Substitutions in a minibinder against a Gemmatimonadota four-helix bundle protein

The target is a four-helix bundle protein from Gemmatimonadota.

Target sequence: MYTAAYYGVRSPNLICAVSLPMASYERFAAWKLSYDLALKVYDATDSFPSSELYGLTSQIRRAAFSVAANIAEGAAKRGRREFRRYLDIALGSITEVEVALRLARDRRYLTHEAWEQLERLRNHAGAVTWRLYQAVR

Starting binder sequence: SEEEEKREVREIYKSLFPDDEGFAGVPEPGATPEEAEAIFKDVLEVADAEQLEKLEANYKKLIEVLSEKKYPYSLKLFRRQLELVQEAKRRQ

This is the structural model for those sequences.
């Protein structure tokens, strides 16, 4: 059984009373990779056709942001059960990004190289998030 | 090769700790050292004291077994991961 161990050793004399640790989610690689994925999805979708603005563009951006947001929300909760629940939601959103990236490639909105780079990052974020999910039992 | 070594080490781990299916730290095939460390650090962020004791004991045993069989890439990885476990224990 795992608990979030964000709380580091405090310095008793200098900053511990007035300096808070970084946000709990910022310590997780799963969050960092998912946030980077979201940034790159926003960048890559800037060139999608305007006809997709409220279609695929909106859908993939929402899904990518949802991954990072759910990891962060889960990390803020006070229980392994709740953290695990949010990680499960994040994993679903990672799958949604995979499907959306595949569609974008097949519609030729992404070059194969651009798709490969995004899919590699998505897979990496997914692998780290999945292992974290397994560890929070 | 490095990938063959990882596959062999995963099988050794399963043999040594058959009840530990969801363990962290042993990399998936194709994972880079950076990815493996990132995954392991996240696991340590959520581990409690009992889980850290188990991880430490398992990694000490694993390193011992692997030291008898020339696994240079895996030994470097698991020695690093053991250091991280011991650090996490001190922070609790």
């Amino acid at each position: 059984m795992y608990t979030a161990a964000y709380y580091g050793v405090r310095s008793p004399n200098l900053i511990c009373a007035v300096s808070l640790p970084m946000a709990s989610y910022e310590r997780f690689a799963a969050w960092k990779l998912s946030y980077d994925l979201a940034l790159k999805v926003y960048d890559a979708t800037d060139s999608f056709p305007s006809s997709e603005l409220y279609g695929l563009t909106s859908q993939i951006r929402r899904a990518a942001f949802s991954v990072a947001a759910n990891i962060a929300e889960g990390a803020a909760k006070r229980g392994r059960r709740e953290f695990r629940r949010y990680l499960d939601i994040a994993l679903g959103s990672i799958t949604e990004v995979e499907v959306a990236l595949r569609l974008a490639r097949d519609r030729r909105y992404l070059t194969h190289e651009a798709w490969e780079q995004l899919e590699r990052l998505r897979n990496h974020a997914g692998a780290v998030t999945w292992r974290l999910y397994q560890a929070v039992r | 090769s490095e990938e063959e070594e990882k596959r062999e080490v995963r099988e050794i781990y399963k043999s040594l700790f058959p009840d530990d299916e969801g363990f962290a730290g042993v990399p998936e095939p194709g994972a880079t050292p950076e990815e493996a460390e990132a995954i392991f650090k996240d696991v340590l962020e959520v581990a409690d004291a009992e889980q850290l004791e188990k991880l430490e004991a398992n990694y000490k045993k694993l390193i011992e077994v692997l030291s008898e069989k020339k696994y240079p890439y895996s030994l470097k990885l698991f020695r690093r991961q053991l250091e991280l476990v011991q650090e996490a224990k001190r922070r609790q």

All structures are predictions, and effects on binding are judged by scoring the modelled interfaces rather than by measurement.

The first trial makes D42K in binder helix 2, where the aspartate lies against target F28 and A29 and hydrogen-bonds to the backbone of A29 and A30. The variant is far inferior by the score, and the starting sequence remains the working design. No reliable bound arrangement is predicted. A short carboxylate can accept hydrogen bonds from backbone amides, which a long, positive lysine cannot, so the loss of this anchor is a likely cause.

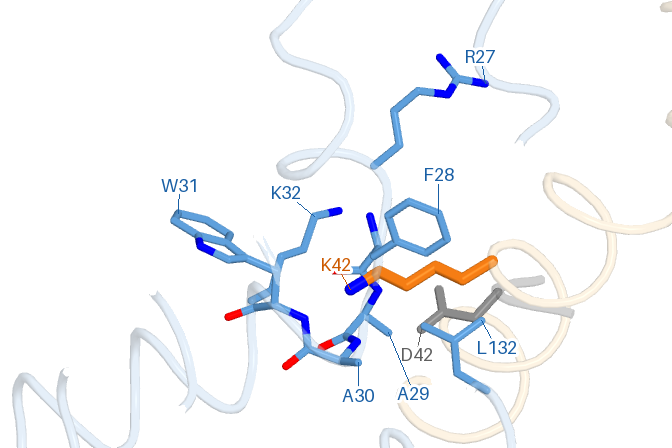
D42K, overlaid on the earlier design's pose near target F28, A29 and A30, with the old side chain gray, the new one orange and target residues blue. Only one of the repeated predictions is pictured each time, with dashes for its possible hydrogen bonds; the text counts only contacts that most of the models share.

Trial 2 introduces F40L at a helix 2 position with no stable contact to the target. By the score the result is far superior, and it becomes the working design. Leucine does not engage the target either, but binder E35 gains a salt bridge to target R120, and binder V46 trades packing on F83 for packing on A135. The effect is presumably indirect, with the smaller side chain changing how the helix sits in the binder.

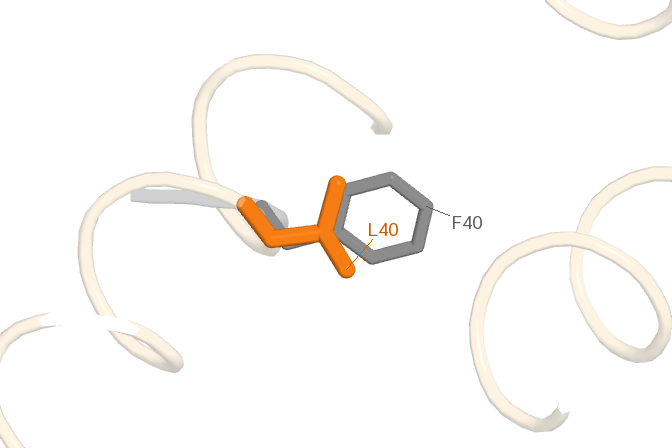
F40L, with no target residue near enough to be drawn.

In trial 3, I39S replaces a helix 2 isoleucine that rests on target V128 and R131. The score is essentially unchanged, and the substitution is not kept. Serine still touches V128 and hydrogen-bonds to R131, while binder A24 and V43 also reach R131 and F23 meets A135. These gains may offset the lost hydrophobic bulk.

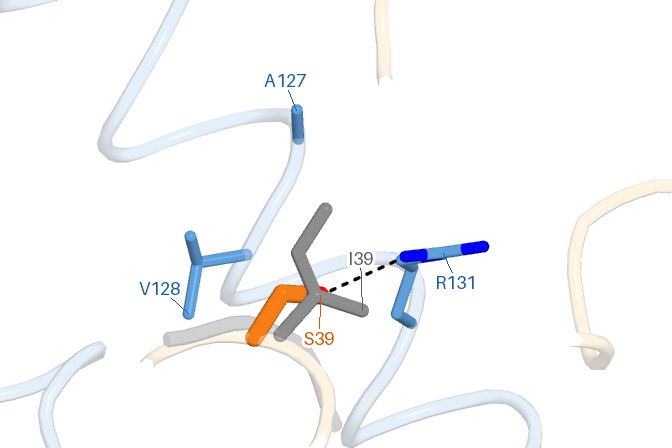
I39S beside target A127, V128 and R131.

Trial 4 combines E35D/I39D/Y73R. Binder E35 pairs with target R120 and packs on H124, I39 contacts V128 and R131, and Y73 in helix 4 makes no lasting target contact. This variant is superior by the score, and all three substitutions enter the working design. D35 keeps H124 but gives up R120, D39 adds a salt bridge to R131 while retaining its packing, and R73 stays off the interface. In a binder loop, E21 gains a backbone hydrogen bond to W130 and F23 settles on Q134 and A135, while D42 loses part of its hold on A29 and A30. Charge pairing with R131 is a plausible benefit, but no substitution can be credited alone.

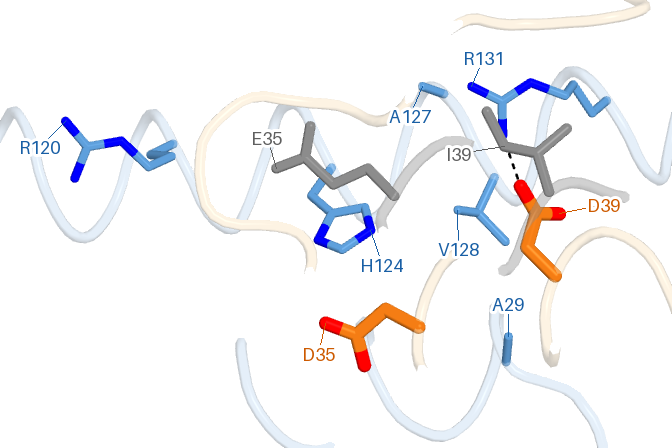
I39D and E35D with target R120, H124, V128 and R131.

A31G, in trial 5, removes the methyl group of a binder loop alanine that only grazes target H124. It scores about level with the working design and is not adopted. Glycine is similarly peripheral. Binder E21 and F23 lose their contacts, while Q51 gains a hydrogen bond to the A135 backbone, so the methyl group appears to matter little overall.

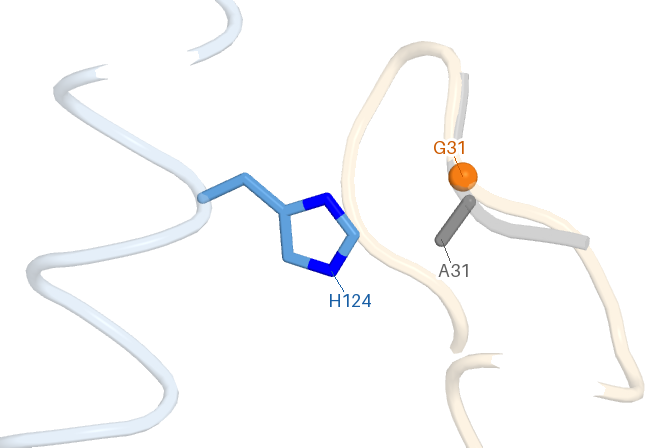
A31G next to target H124.

Trial 6 places threonine at the same lightly contacting site, as A31T. The score rates it inferior. Threonine hardly reaches target H124, but binder E28 loses its contacts with N123 and H124, and Q51 loses its hydrogen bond to Q134. New hydrogen bonds from binder D39 to H124 and D42 to A30 evidently do not compensate. A branched side chain may disturb a loop that accommodates alanine or glycine.

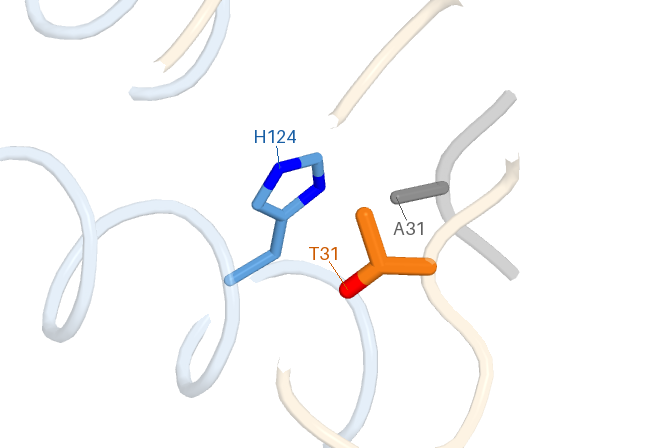
A31T next to target H124.

Trial 7 tests E45F/V46I/E50G. In helix 2, E45 brushes target R27, and V46 packs on A135 and V136 with a backbone hydrogen bond to R80; in helix 3, E50 forms a salt bridge with R137. The combination proves far inferior by the score. F45 lies on target R27 and F28, and I46 extends its packing to F83 and L132, but both G50 and binder D48 are left without a salt bridge to R137. Losing those charge pairs, perhaps with glycine weakening the helix, may outweigh the added packing, although the three effects are not separated.

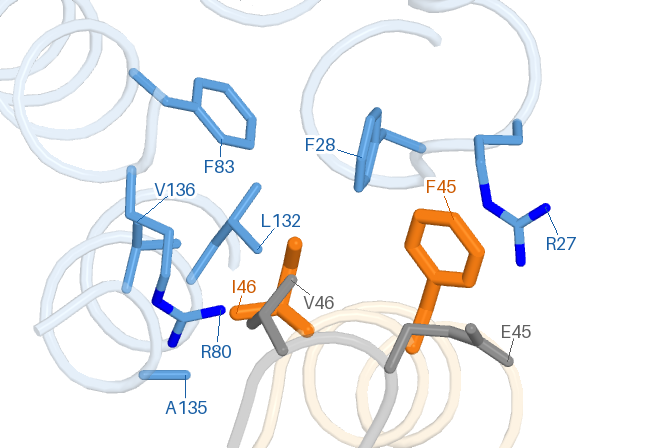
V46I and E45F among target R27, F28, F83, L132, A135 and V136.

In trial 8, E45D shortens the glutamate that skims target R27. The score shows no appreciable difference, and the working design retains E45. Aspartate forms a salt bridge with R27, but such a pair at the edge of an interface may be worth little because it competes with water.

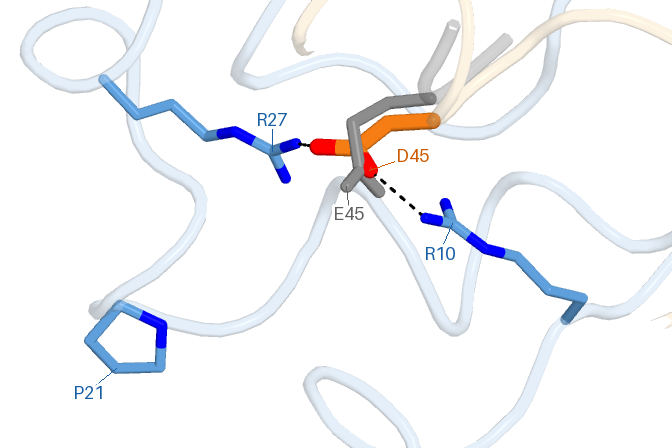
E45D with target R10, P21 and R27.

Trial 9 makes Q51D in helix 3, where the glutamine hydrogen-bonds to the backbone of target Q134 and packs on A135 and R137. The outcome is far inferior by the score. Aspartate makes only glancing contact with R80 and A135. It is shorter and lacks an amide to donate a hydrogen bond, which probably leaves it unable to hold the end of the target helix.

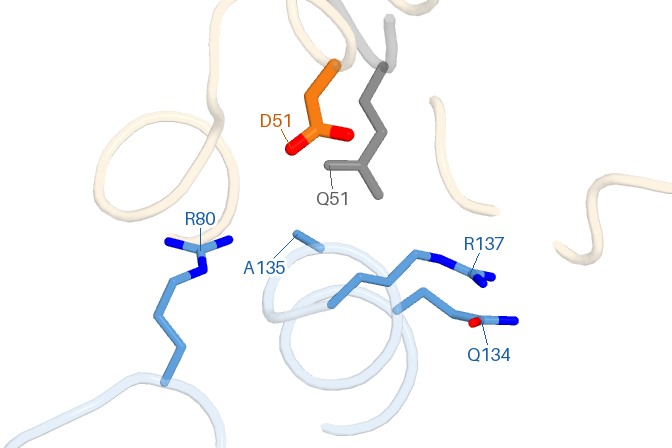
Q51D near target R80, Q134, A135 and R137.

D48E, in trial 10, lengthens a binder loop aspartate that forms a salt bridge with target R137. Although the charge is conserved, the variant is inferior by the score. Glutamate pairs with R80 instead, while binder E50 loses R137 and Q51 loses its hydrogen bond to Q134. The short aspartate seems to organize a set of contacts that a different salt bridge does not replace.

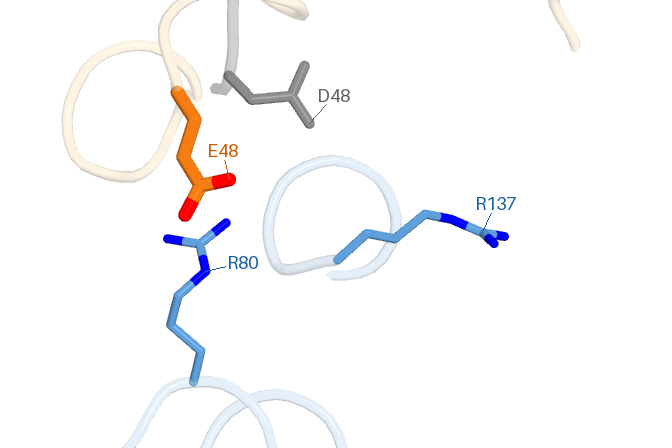
D48E with target R80 and R137.

Trial 11 introduces E21R/F23Y/V43K. The binder E21 backbone hydrogen-bonds to target W130, F23 lies on Q134 and A135, and V43 in helix 2 contacts R131. By the score, this design is far inferior. R21 and Y23 scarcely meet W130 and R131, respectively, K43 shifts to A135, and binder E28 loses N123 and H124. Added positive charge near target R131 may be unfavorable, but the cost cannot be assigned to one substitution.

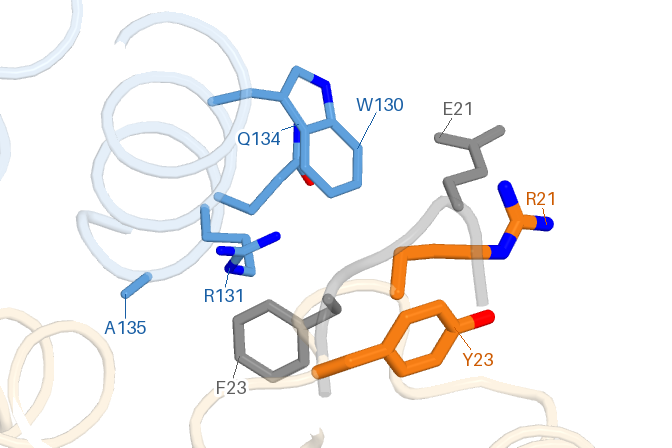
F23Y and E21R near target W130, R131, Q134 and A135.

Trial 12 removes the charge of the aspartate paired with target R137, through D48T. The resulting design is inferior by the score. Threonine only brushes R80, and binder E50 and Q51 also lose their contacts with R137. Together with the glutamate result, this suggests that both charge and length matter here.

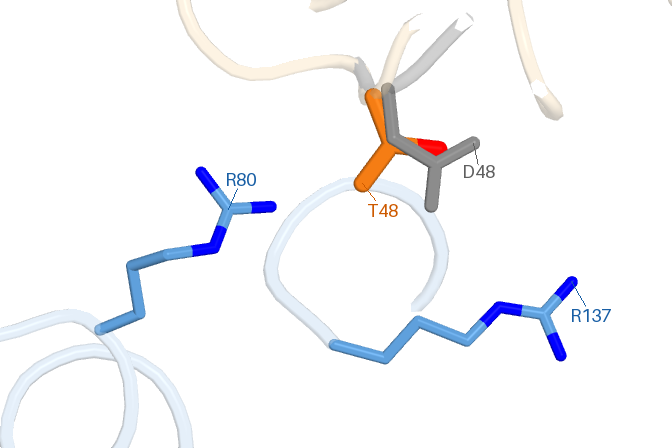
D48T with target R80 and R137.

G25E/E28L/E45F follows in trial 13. Binder loop residue G25 grazes target R131, E28 hydrogen-bonds to N123 and packs on H124 and A127, and E45 lightly touches R27. The score places the variant as inferior to the working design. E25 finds no stable partner, L28 keeps the packing but cannot make the hydrogen bond, and F45 again covers target R27 and F28. Binder D39 gains contact with H124 but loses its salt bridge to R131. The lost polar interactions may be responsible, though their shares are unknown.

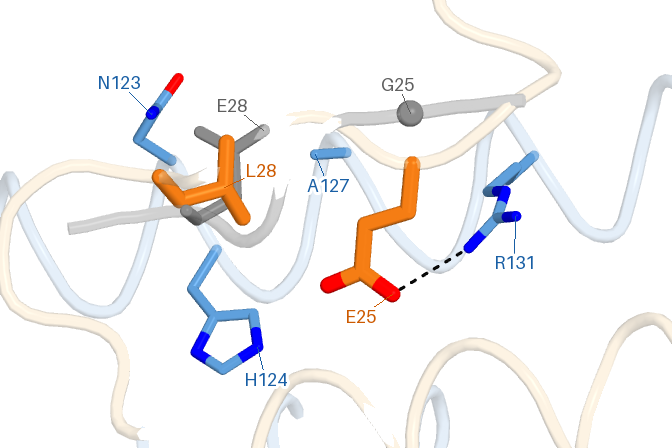
E28L and G25E near target N123, H124, A127 and R131.

Trial 14 makes E21N/E28L/D48M, replacing binder residues that hydrogen-bond to target W130, hydrogen-bond to N123 and pair with R137, respectively. This combination is inferior by the score. N21 has little contact with W130, L28 spreads over H124, A127 and R131, and M48 rests on R80. Binder F23 loses its packing, and E50 again loses R137. The result fits the other replacements of D48, although the accompanying changes may contribute.

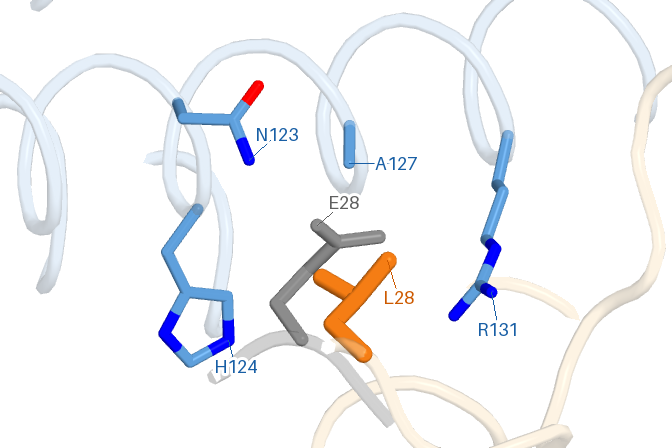
E28L with target N123, H124, A127 and R131.

In trial 15, Q51H replaces the glutamine that contacts target Q134, A135 and R137. The histidine variant ranks as inferior by the score. Its ring packs on Q134 and A135 but lacks the backbone hydrogen bond and the R137 contact, and binder E21 and F23 disengage. As with aspartate, the likely deficit is the reach and bonding geometry of the glutamine amide.

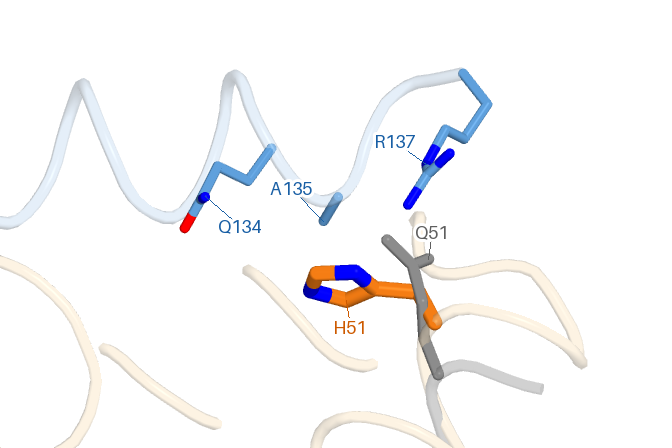
Q51H beside target Q134, A135 and R137.

Trial 16 applies E21W/D42I/V46T. Binder E21 bonds through its backbone to target W130, D42 contacts F28 and the A29 backbone, and V46 engages R80, A135 and V136. The variant is far inferior by the score, and the prediction yields no dependable complex. Isoleucine cannot hydrogen-bond as D42 does, and threonine puts a hydroxyl at a nonpolar contact. The parallel with D42K points to position 42, without excluding the other substitutions.

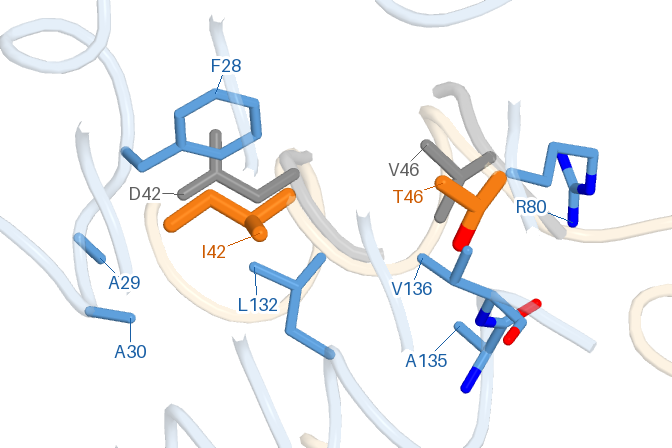
V46T and D42I, overlaid on the earlier design's pose near target F28, A29, R80, A135 and V136.

The best design overall is that of trial 4, carrying E35D/I39D/F40L/Y73R. It is far superior to the starting binder by the score, and its interface is predicted with confidence.

Final binder sequence: SEEEEKREVREIYKSLFPDDEGFAGVPEPGATPEDAEADLKDVLEVADAEQLEKLEANYKKLIEVLSEKKYPRSLKLFRRQLELVQEAKRRQ

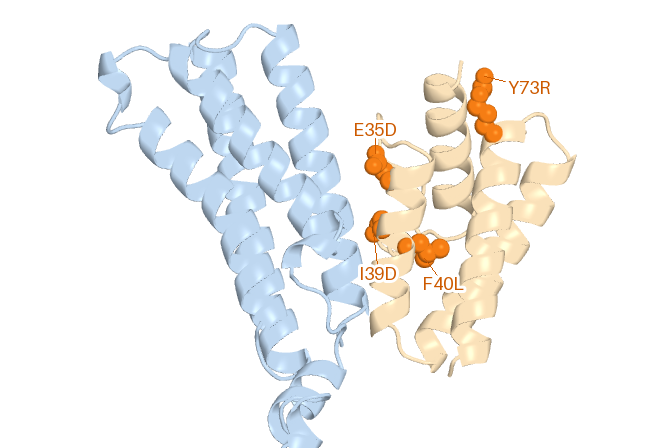
The final complex, with the target pale blue, the binder pale orange and side chains that differ from the start shown as orange spheres.

The predictions favor a binder that presents acidic side chains to this target's arginines and polar groups to its exposed backbone. Binder D42 anchors at target F28 and A29, while D48, E50 and Q51 gather around R137, with the glutamine also bonding to the Q134 backbone. Aspartate at 48 and glutamine at 51 are preferred over every replacement tried. Along the target helix, binder E28 and D35 meet H124, D39 pairs with R131, and nonpolar F23, V43 and V46 pack against the stretch from R131 to V136, although these are not tested singly in the final design. Leucine is favored over phenylalanine at binder position 40 despite making no stable target contact, and position 31 suits alanine or glycine better than threonine. The predictions argue against lysine at 42, against disturbing the contacts around R137, and against trading polar interactions for extra hydrophobic packing.